The target is a DUF1330 domain-containing protein from Alphaproteobacteria.

Target sequence: MIHMLSGFNLKDDESLETFRADYAAFVKDLEAAGVIAGASPLARRVADTPMDTVEDNPRQYFSVLSFRDRAQLDASYAHIEARAAPGTSSHLTMYRRLRDTVFTCWEDMG

Starting minibinder sequence: MTKAEELEKKIDNLIESYMGISDEEFAKKALKLAEEIKKEAKNEEQLKKVEDFQKTAKEWLSEVEAGNKVPGLYLATVARLRQAFDAVLLH

Predicted structure:
């Protein structure tokens, strides 16, 4: 299984409530299209802990999307890049609210 | 309007234009916007981040002009151009 961690901040004056709704709609679209195997809950950074060791521009929010394999990952990219609603438009609506995005992918080693 | 606000709006407009333009037009516009961001770089680290994006995007444009599909072109452009902007203009 392949996972993608997204870390990000919201742009100034963006509502967390509005972003949560847009993110949920984006995930629902991906689930309905069958291009993800799962999504973690939208998560908020817990800074008051010794194991929060990030020093440079820590991101306040996180999410994880999961894919069965590379074929499903590629299908999710194709779905978002299709220049169509709801896949492309739901991504645009959610993503324009974000700043400082960082993405990392890993594969379960078994 | 500050330069940062101006360029952020241009990036958002580029991203929102994706549905109505070709991959070639998208890559070309992204490269033009990267040149504007590059002019604001204040040190070698910031310059390197913009130049790394430009190198990758020029490779994508070359592939698209040759008639090849570039999977992930939109997603990678959106992510990496935004990262270059954030590094130069917001920090």
């Amino acid at each position: 299984m392949i996972h993608m961690l997204s870390g990000f901040n919201l742009k100034d004056d963006e509502s967390l409530e509005t972003f949560r709704a847009d993110y949920a709609a984006f995930v629902k679209d991906l689930e309905a299209a069958g291009v993800i195997a799962g999504a973690s809950p939208l998560a908020r950074r817990v800074a008051d802990t010794p194991m929060d060791t990030v020093e440079d521009n820590p991101r306040q929010y996180f999410s994880v999307l999961s894919f069965r394999d590379r074929a499903q990952l590629d299908a999710s990219y194709a779905h978002i890049e299709a220049r169509a609603a709801p896949g492309t438009s739901s991504h645009l609506t959610m993503y324009r609210r974000l700043r400082d995005t960082v993405f990392t992918c890993w594969e379960d080693m078994g | 309007m500050t330069k940062a606000e101006e360029l952020e709006k241009k990036i958002d407009n580029l991203i929102e234009s994706y549905m109505g333009i070709s991959d070639e037009e998208f890559a070309k516009k992204a490269l033009k916007l990267a040149e504007e961001i590059k002019k604001e770089a204040k040190n070698e680290e910031q310059l390197k981040k913009v130049e790394d994006f430009q190198k990758t995007a020029k490779e994508w444009l070359s592939e698209v002009e040759a008639g090849n599909k570039v999977p992930g072109l939109y997603l990678a452009t959106v992510a990496r151009l935004r990262q270059a902007f954030d590094a130069v203009l917001l920090h």

All structures and outcomes here are computed, and none has been measured in an experiment.

Due to Y18K/Q83S in the binder, the predicted interaction is severely undermined relative to the starting design, our reference. On helix 1, binder Y18 lies against target E81, R83 and T88 and hydrogen-bonds to the first two. Lysine trades this network for a salt bridge to target E81 and contact with A84, while neighboring binder M19 loses much of its original packing. On helix 4, binder S83 lacks glutamine's hydrogen bond to the target T101 backbone. The new charge pair apparently cannot repay these losses, though neither swap is tested alone.

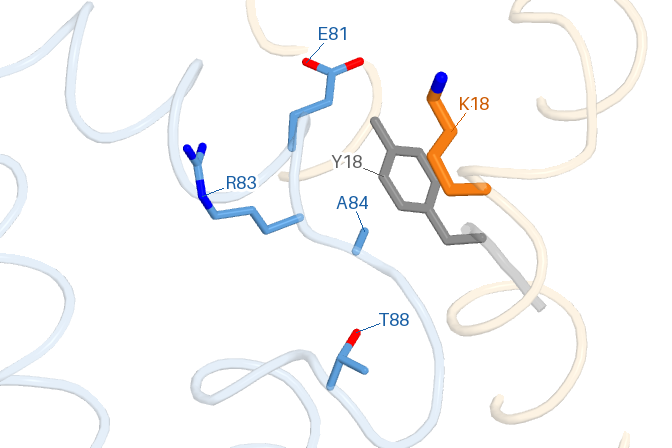
Binder Y18K beside target E81, R83, A84 and T88, with the old side chain gray, the new one orange and target residues blue. Only one of the repeated predictions is pictured each time, with dashes for its possible hydrogen bonds; the description keeps to bonds found in a majority of the models.

With E8S/Y74Q, the variant is likely a poorer binder than the reference. Serine gives up binder E8's salt bridges to target K11 and R99. On helix 4, binder Y74 rests against target I80, E81, H91 and L92, whereas glutamine keeps only E81. Binder Y18 also loses its hydrogen bonds, so the cost could arise in several places.

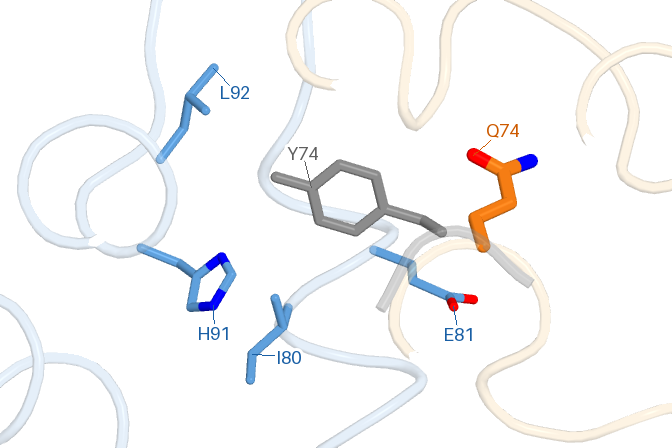
Binder Y74Q with target I80, E81, H91 and L92.

The variant I21V/Y74Q is classed as roughly neutral for predicted affinity. Binder Q74 keeps just its backbone hydrogen bond to target E81, and loop position 21 loses its backbone bond to target R83. New contacts, including binder P71 against target D74, may compensate. The reference stays, but the ring at binder position 74 looks dispensable.

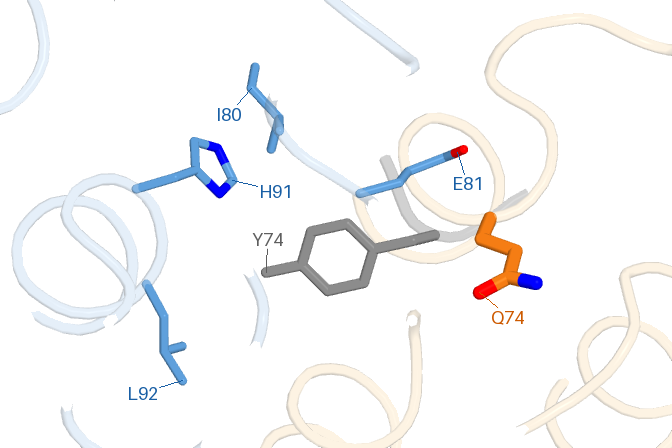
Binder Y74Q among target I80, E81, H91 and L92.

If D23Y/Y74Q is introduced, binding is expected to stay about the same. Tyrosine removes the salt bridge from binder D23, on helix 2, to target R83 and finds no lasting partner. Binder Q74 again holds only target E81, and binder P71 again meets target D74. The salt bridge seems optional here, as exposed charge pairs often are because water competes for both partners.

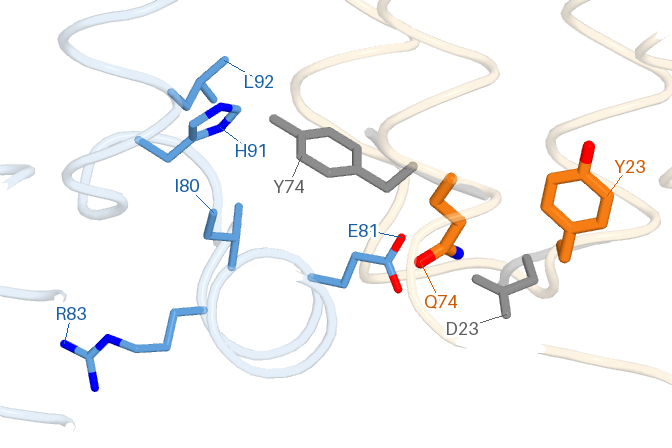
Binder Y74Q and D23Y with target I80, E81, R83, H91 and L92.

When E16T/D23Q/V78Y/Q83S is introduced, the modelled complex is weaker. Binder positions 16 and 23 lose their salt bridges to target R96 and R83, and position 83 loses its bond to target T101. Binder T16 instead touches target P86 and L92, while the bulky Y78 reaches target L92 as well as Y95. The whole binder shifts its pose, which makes it hard to blame any one swap.

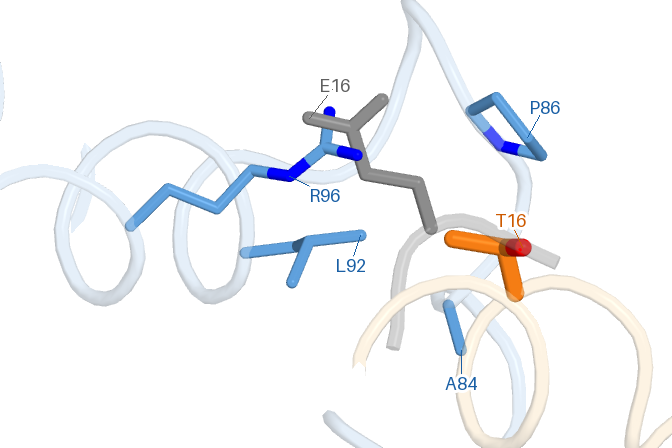
Binder E16T with target A84, P86, L92 and R96.

For E16L/M19T, the predicted change in binding is a large decrease. Binder M19, on helix 1, stretches across target R83, A84, T88 and L92, but the short, branched threonine reaches only A84 and A85. Binder L16 exchanges the salt bridge to target R96 for contact with P86, and binder Y18 loses hydrogen bonds. A long, flexible side chain at 19 may help seat this part of the helix.

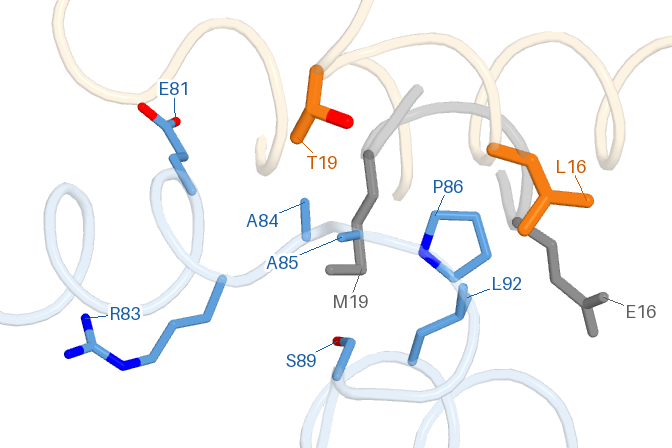
Binder M19T and E16L with target R83, A84, A85, P86 and L92.

With E8Y/E16Q, the predicted interaction is essentially undisturbed. Both helix 1 positions surrender salt bridges, yet both stay engaged. Binder Y8 leans on target R99, while binder Q16 lies along target L92 and R96 and hydrogen-bonds to the L92 backbone. Arginine offers a packing surface as well as a charge, which may explain the even trade.

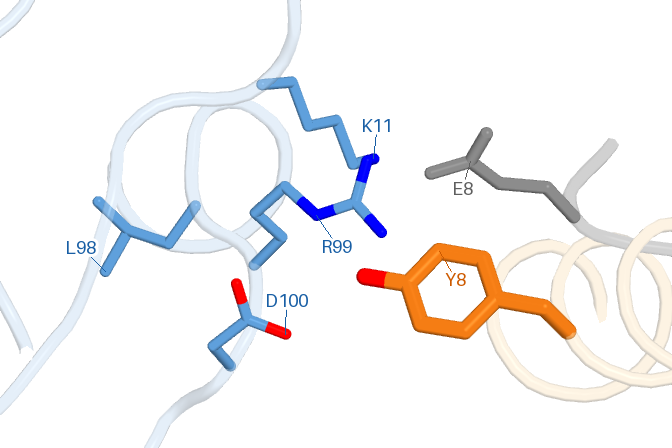
Binder E8Y with target K11, L98, R99 and D100.

Y74H/D86K likely makes a far poorer binder than the reference. The variant cannot be placed reliably on the target, so its contacts are unknown. In the reference, binder D86 on helix 4 hydrogen-bonds to the backbone of target D100, despite their shared negative charge. Lysine looks complementary, but its side chain cannot accept a hydrogen bond. Since binder position 74 can tolerate glutamine, suspicion falls on D86K, although histidine may carry its own cost.

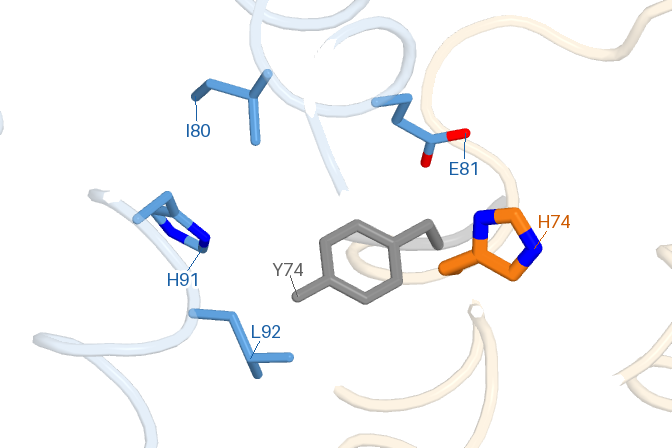
Binder Y74H with target I80, E81, H91 and L92.

The variant L73F/L75S/V78A/H91F is predicted to be affinity-reducing. Binder L75, on helix 4, nestles among target Y77, I80, E81 and H91. Serine hydrogen-bonds to E81 but abandons that packing, and binder A78 scarcely reaches target Y95. The phenylalanines also forfeit hydrogen bonds, from the backbone at 73 to target E81 and from the side chain at 91 to target N57 and D100. Reduced nonpolar contact is one plausible cause among these.

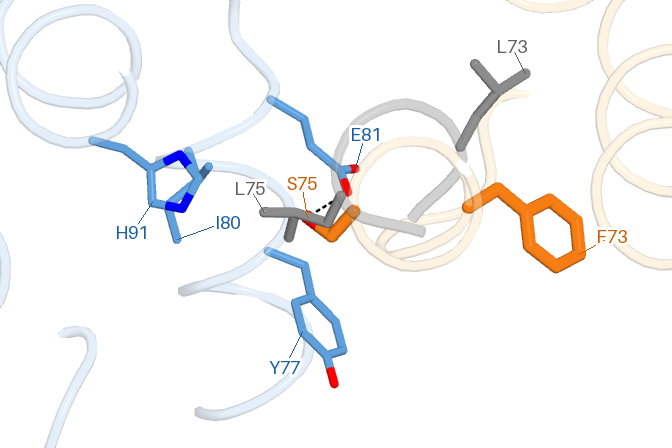
Binder L75S and L73F with target Y77, I80, E81 and H91.

If L75R/A79G is introduced, binding is expected to weaken. Binder R75 gains a salt bridge to target E81 and still touches Y77, but loses I80 and H91. Glycine removes the methyl group that binder A79 sets against target F103, and it generally destabilizes helices. As with Y18K, a variant that gains a charge pair with target E81 while shedding packing fares worse.

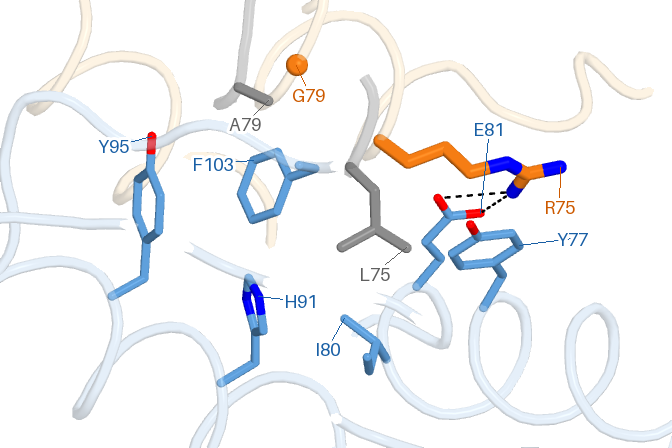
Binder L75R and A79G with target Y77, I80, E81, H91, Y95 and F103.

When E8P/R82K is introduced, the modelled complex is tighter, and this variant becomes the reference. On helix 4, binder R82 merely sits near the like charge of target K11. Lysine shares that drawback, but also lies against target Y95 and hydrogen-bonds to the L98 backbone. Binder P71 settles onto target D74 and Y77. Because binder P8 loses the glutamate's salt bridges and makes no stable contact, R82K is the likelier source of the gain, though it is not isolated.

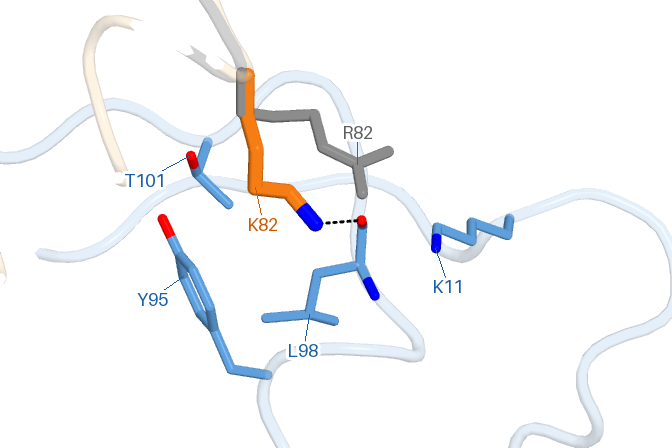
Binder R82K with target K11, Y95, L98 and T101.

For E16I/P71D, the computed change in binding is a steep decrease. No dependable pose emerges, leaving only the old contacts to reason from. Isoleucine cannot keep binder E16's salt bridge to target R96. In the loop before helix 4, aspartate would replace a rigid proline with a negative charge beside target D74 and Y77. Repulsion from the target's aspartate and a looser loop are both plausible.

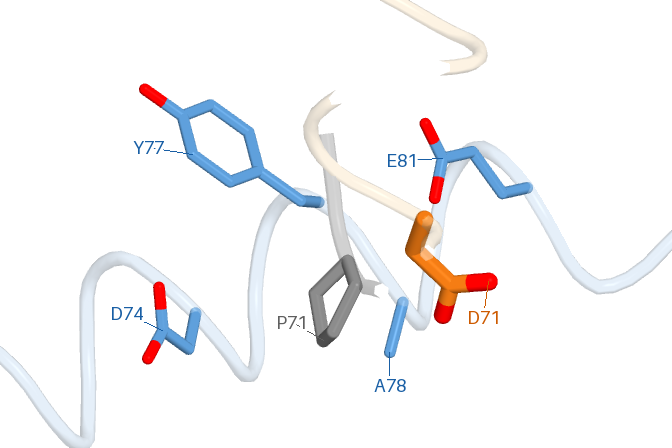
Binder P71D laid onto the reference pose, with target D74, Y77, A78 and E81.

Due to M19E/S22Y/P71F/G72V, the predicted interaction is badly undermined, and the binder's placement becomes uncertain. Glutamate would put a charge where binder M19 meets target A84, T88 and L92, while tyrosine adds bulk where binder S22 grazes target R83. The other swaps enlarge the binder loop that meets target D74, Y77 and E81. Glycine allows backbone shapes that valine resists, so binder G72's backbone bond to target E81 may suffer too.

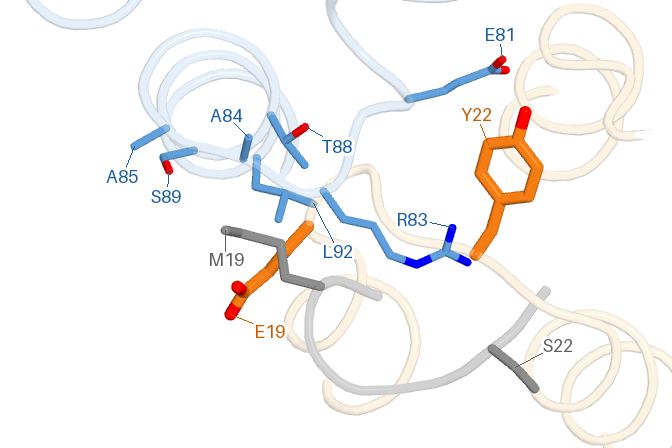
Binder M19E and S22Y laid onto the reference pose, with target R83, A84, T88 and L92.

With I21L/L75M, the variant likely binds far more poorly than the reference. Both positions keep their backbone hydrogen bonds, to target R83 and E81 respectively. However, binder M75 loses target Y77, binder Y18 stops packing against target E81, and binder M19 loses target A84 and L92. Exact shape may matter even among similar nonpolar residues, though these contacts only partly explain so large a drop.

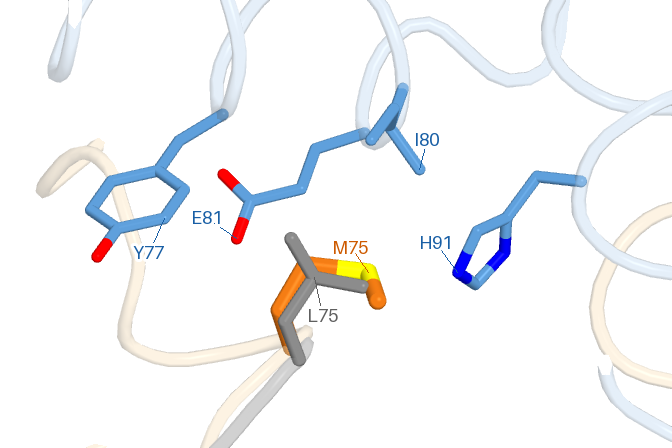
Binder L75M with target Y77, I80, E81 and H91.

The variant E16D/D86E is predicted to be affinity-enhancing and becomes the reference. Both swaps preserve charge and alter reach. The shorter binder D16 loses the salt bridge to target R96. The longer binder E86 keeps the hydrogen bond to the target D100 backbone and adds packing against R99. That extra contact plausibly accounts for the improvement, but the result belongs to the pair.

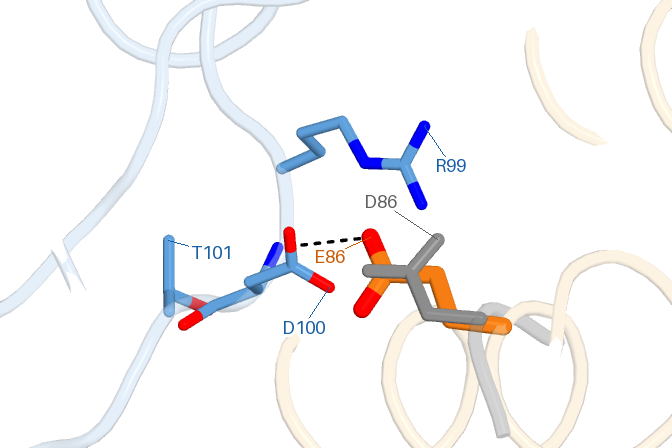
Binder D86E with target R99, D100 and T101.

If P8E/D12N/I15M/D16E is introduced, binding is expected to improve, and all four helix 1 swaps pass into the reference. Binder E8 and E16 regain salt bridges to target K11 and R96, while binder N12 gives up aspartate's bridge to K11. Where binder I15 only brushes target L92, methionine extends onto both L92 and Y95. Added packing, restored charge pairs and removal of a proline from the helix may all contribute.

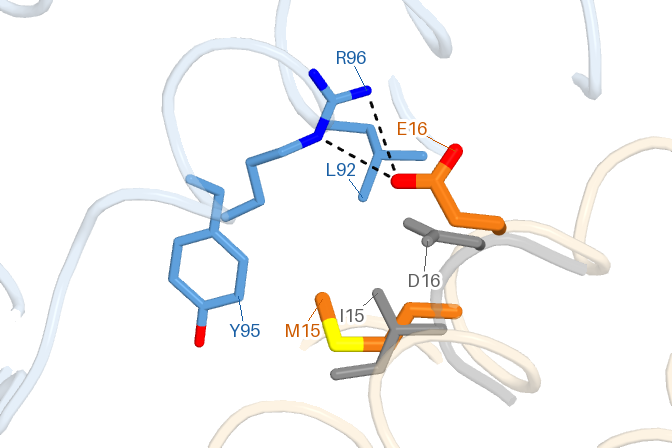
Binder D16E and I15M with target L92, Y95 and R96.

When E16M/I21Q/V70R/G72S is introduced, the modelled complex is much weaker, with no trustworthy binding arrangement. Methionine cannot form binder E16's salt bridge to target R96. The other swaps fall in binder loops, where I21 and G72 make backbone bonds to target R83 and E81, and V70 lightly touches E81. Altered loop geometry could disrupt those bonds, but the cause remains unresolved.

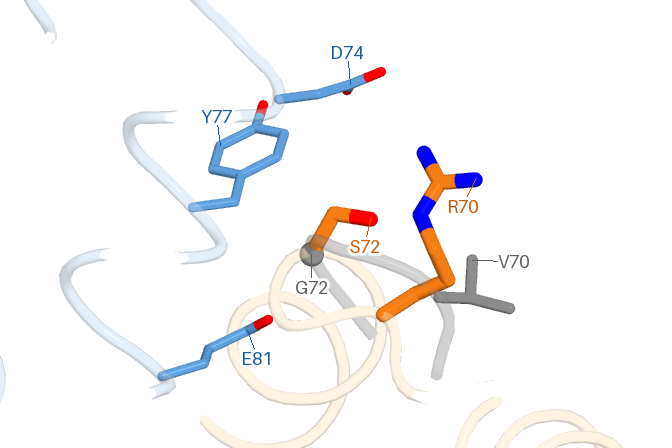
Binder G72S and V70R laid onto the reference pose, with target D74, Y77 and E81.

The best design overall is the reference produced by P8E/D12N/I15M/D16E. With positions 8 and 16 back to glutamate, it differs from the start by D12N/I15M/R82K/D86E. Its interface is modelled with confidence, and its predicted binding is far better than the starting design's.

Final sequence: MTKAEELEKKINNLMESYMGISDEEFAKKALKLAEEIKKEAKNEEQLKKVEDFQKTAKEWLSEVEAGNKVPGLYLATVARLKQAFEAVLLH

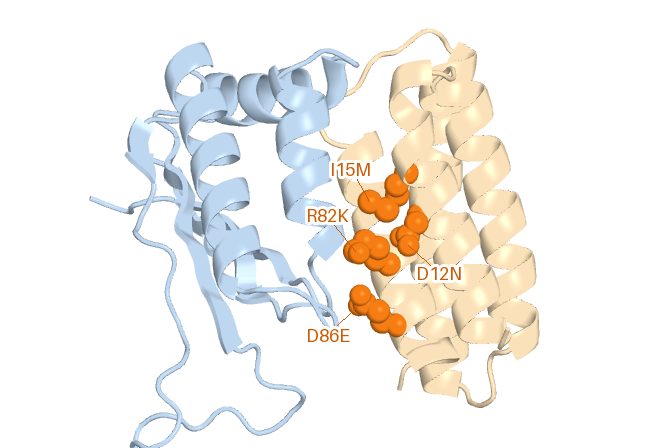
The final complex, with the target pale blue, the binder pale orange and side chains that differ from the start as orange spheres.

The predictions favor a binder that surrounds the target's Y77 to Y95 stretch with well-fitted, largely nonpolar side chains. On binder helix 1, that means an aromatic, hydrogen-bonding Y18 and flexible methionines at 15 and 19. Around helix 4, it means compact P71 and branched L75 and V78. Backbone hydrogen bonds complete this patch, from binder G72, Y74 and L75 to target E81, and from binder Y18 and I21 to target R83.

Along target L98 to T101, the predictions favor polar side chains that reach the backbone: binder K82, Q83 and E86. Binder glutamates at 8 and 16 suit target K11 and R96, although those salt bridges, like that of binder D23 and the ring of binder Y74, can be spared in some combinations.

Because the swaps come in groups, what to avoid is an inference. The predictions disfavor trading packing for charge at binder 18, 19, 71 or 75, shortening M19, reshaping L75, enlarging G72 and reversing the charge at 86.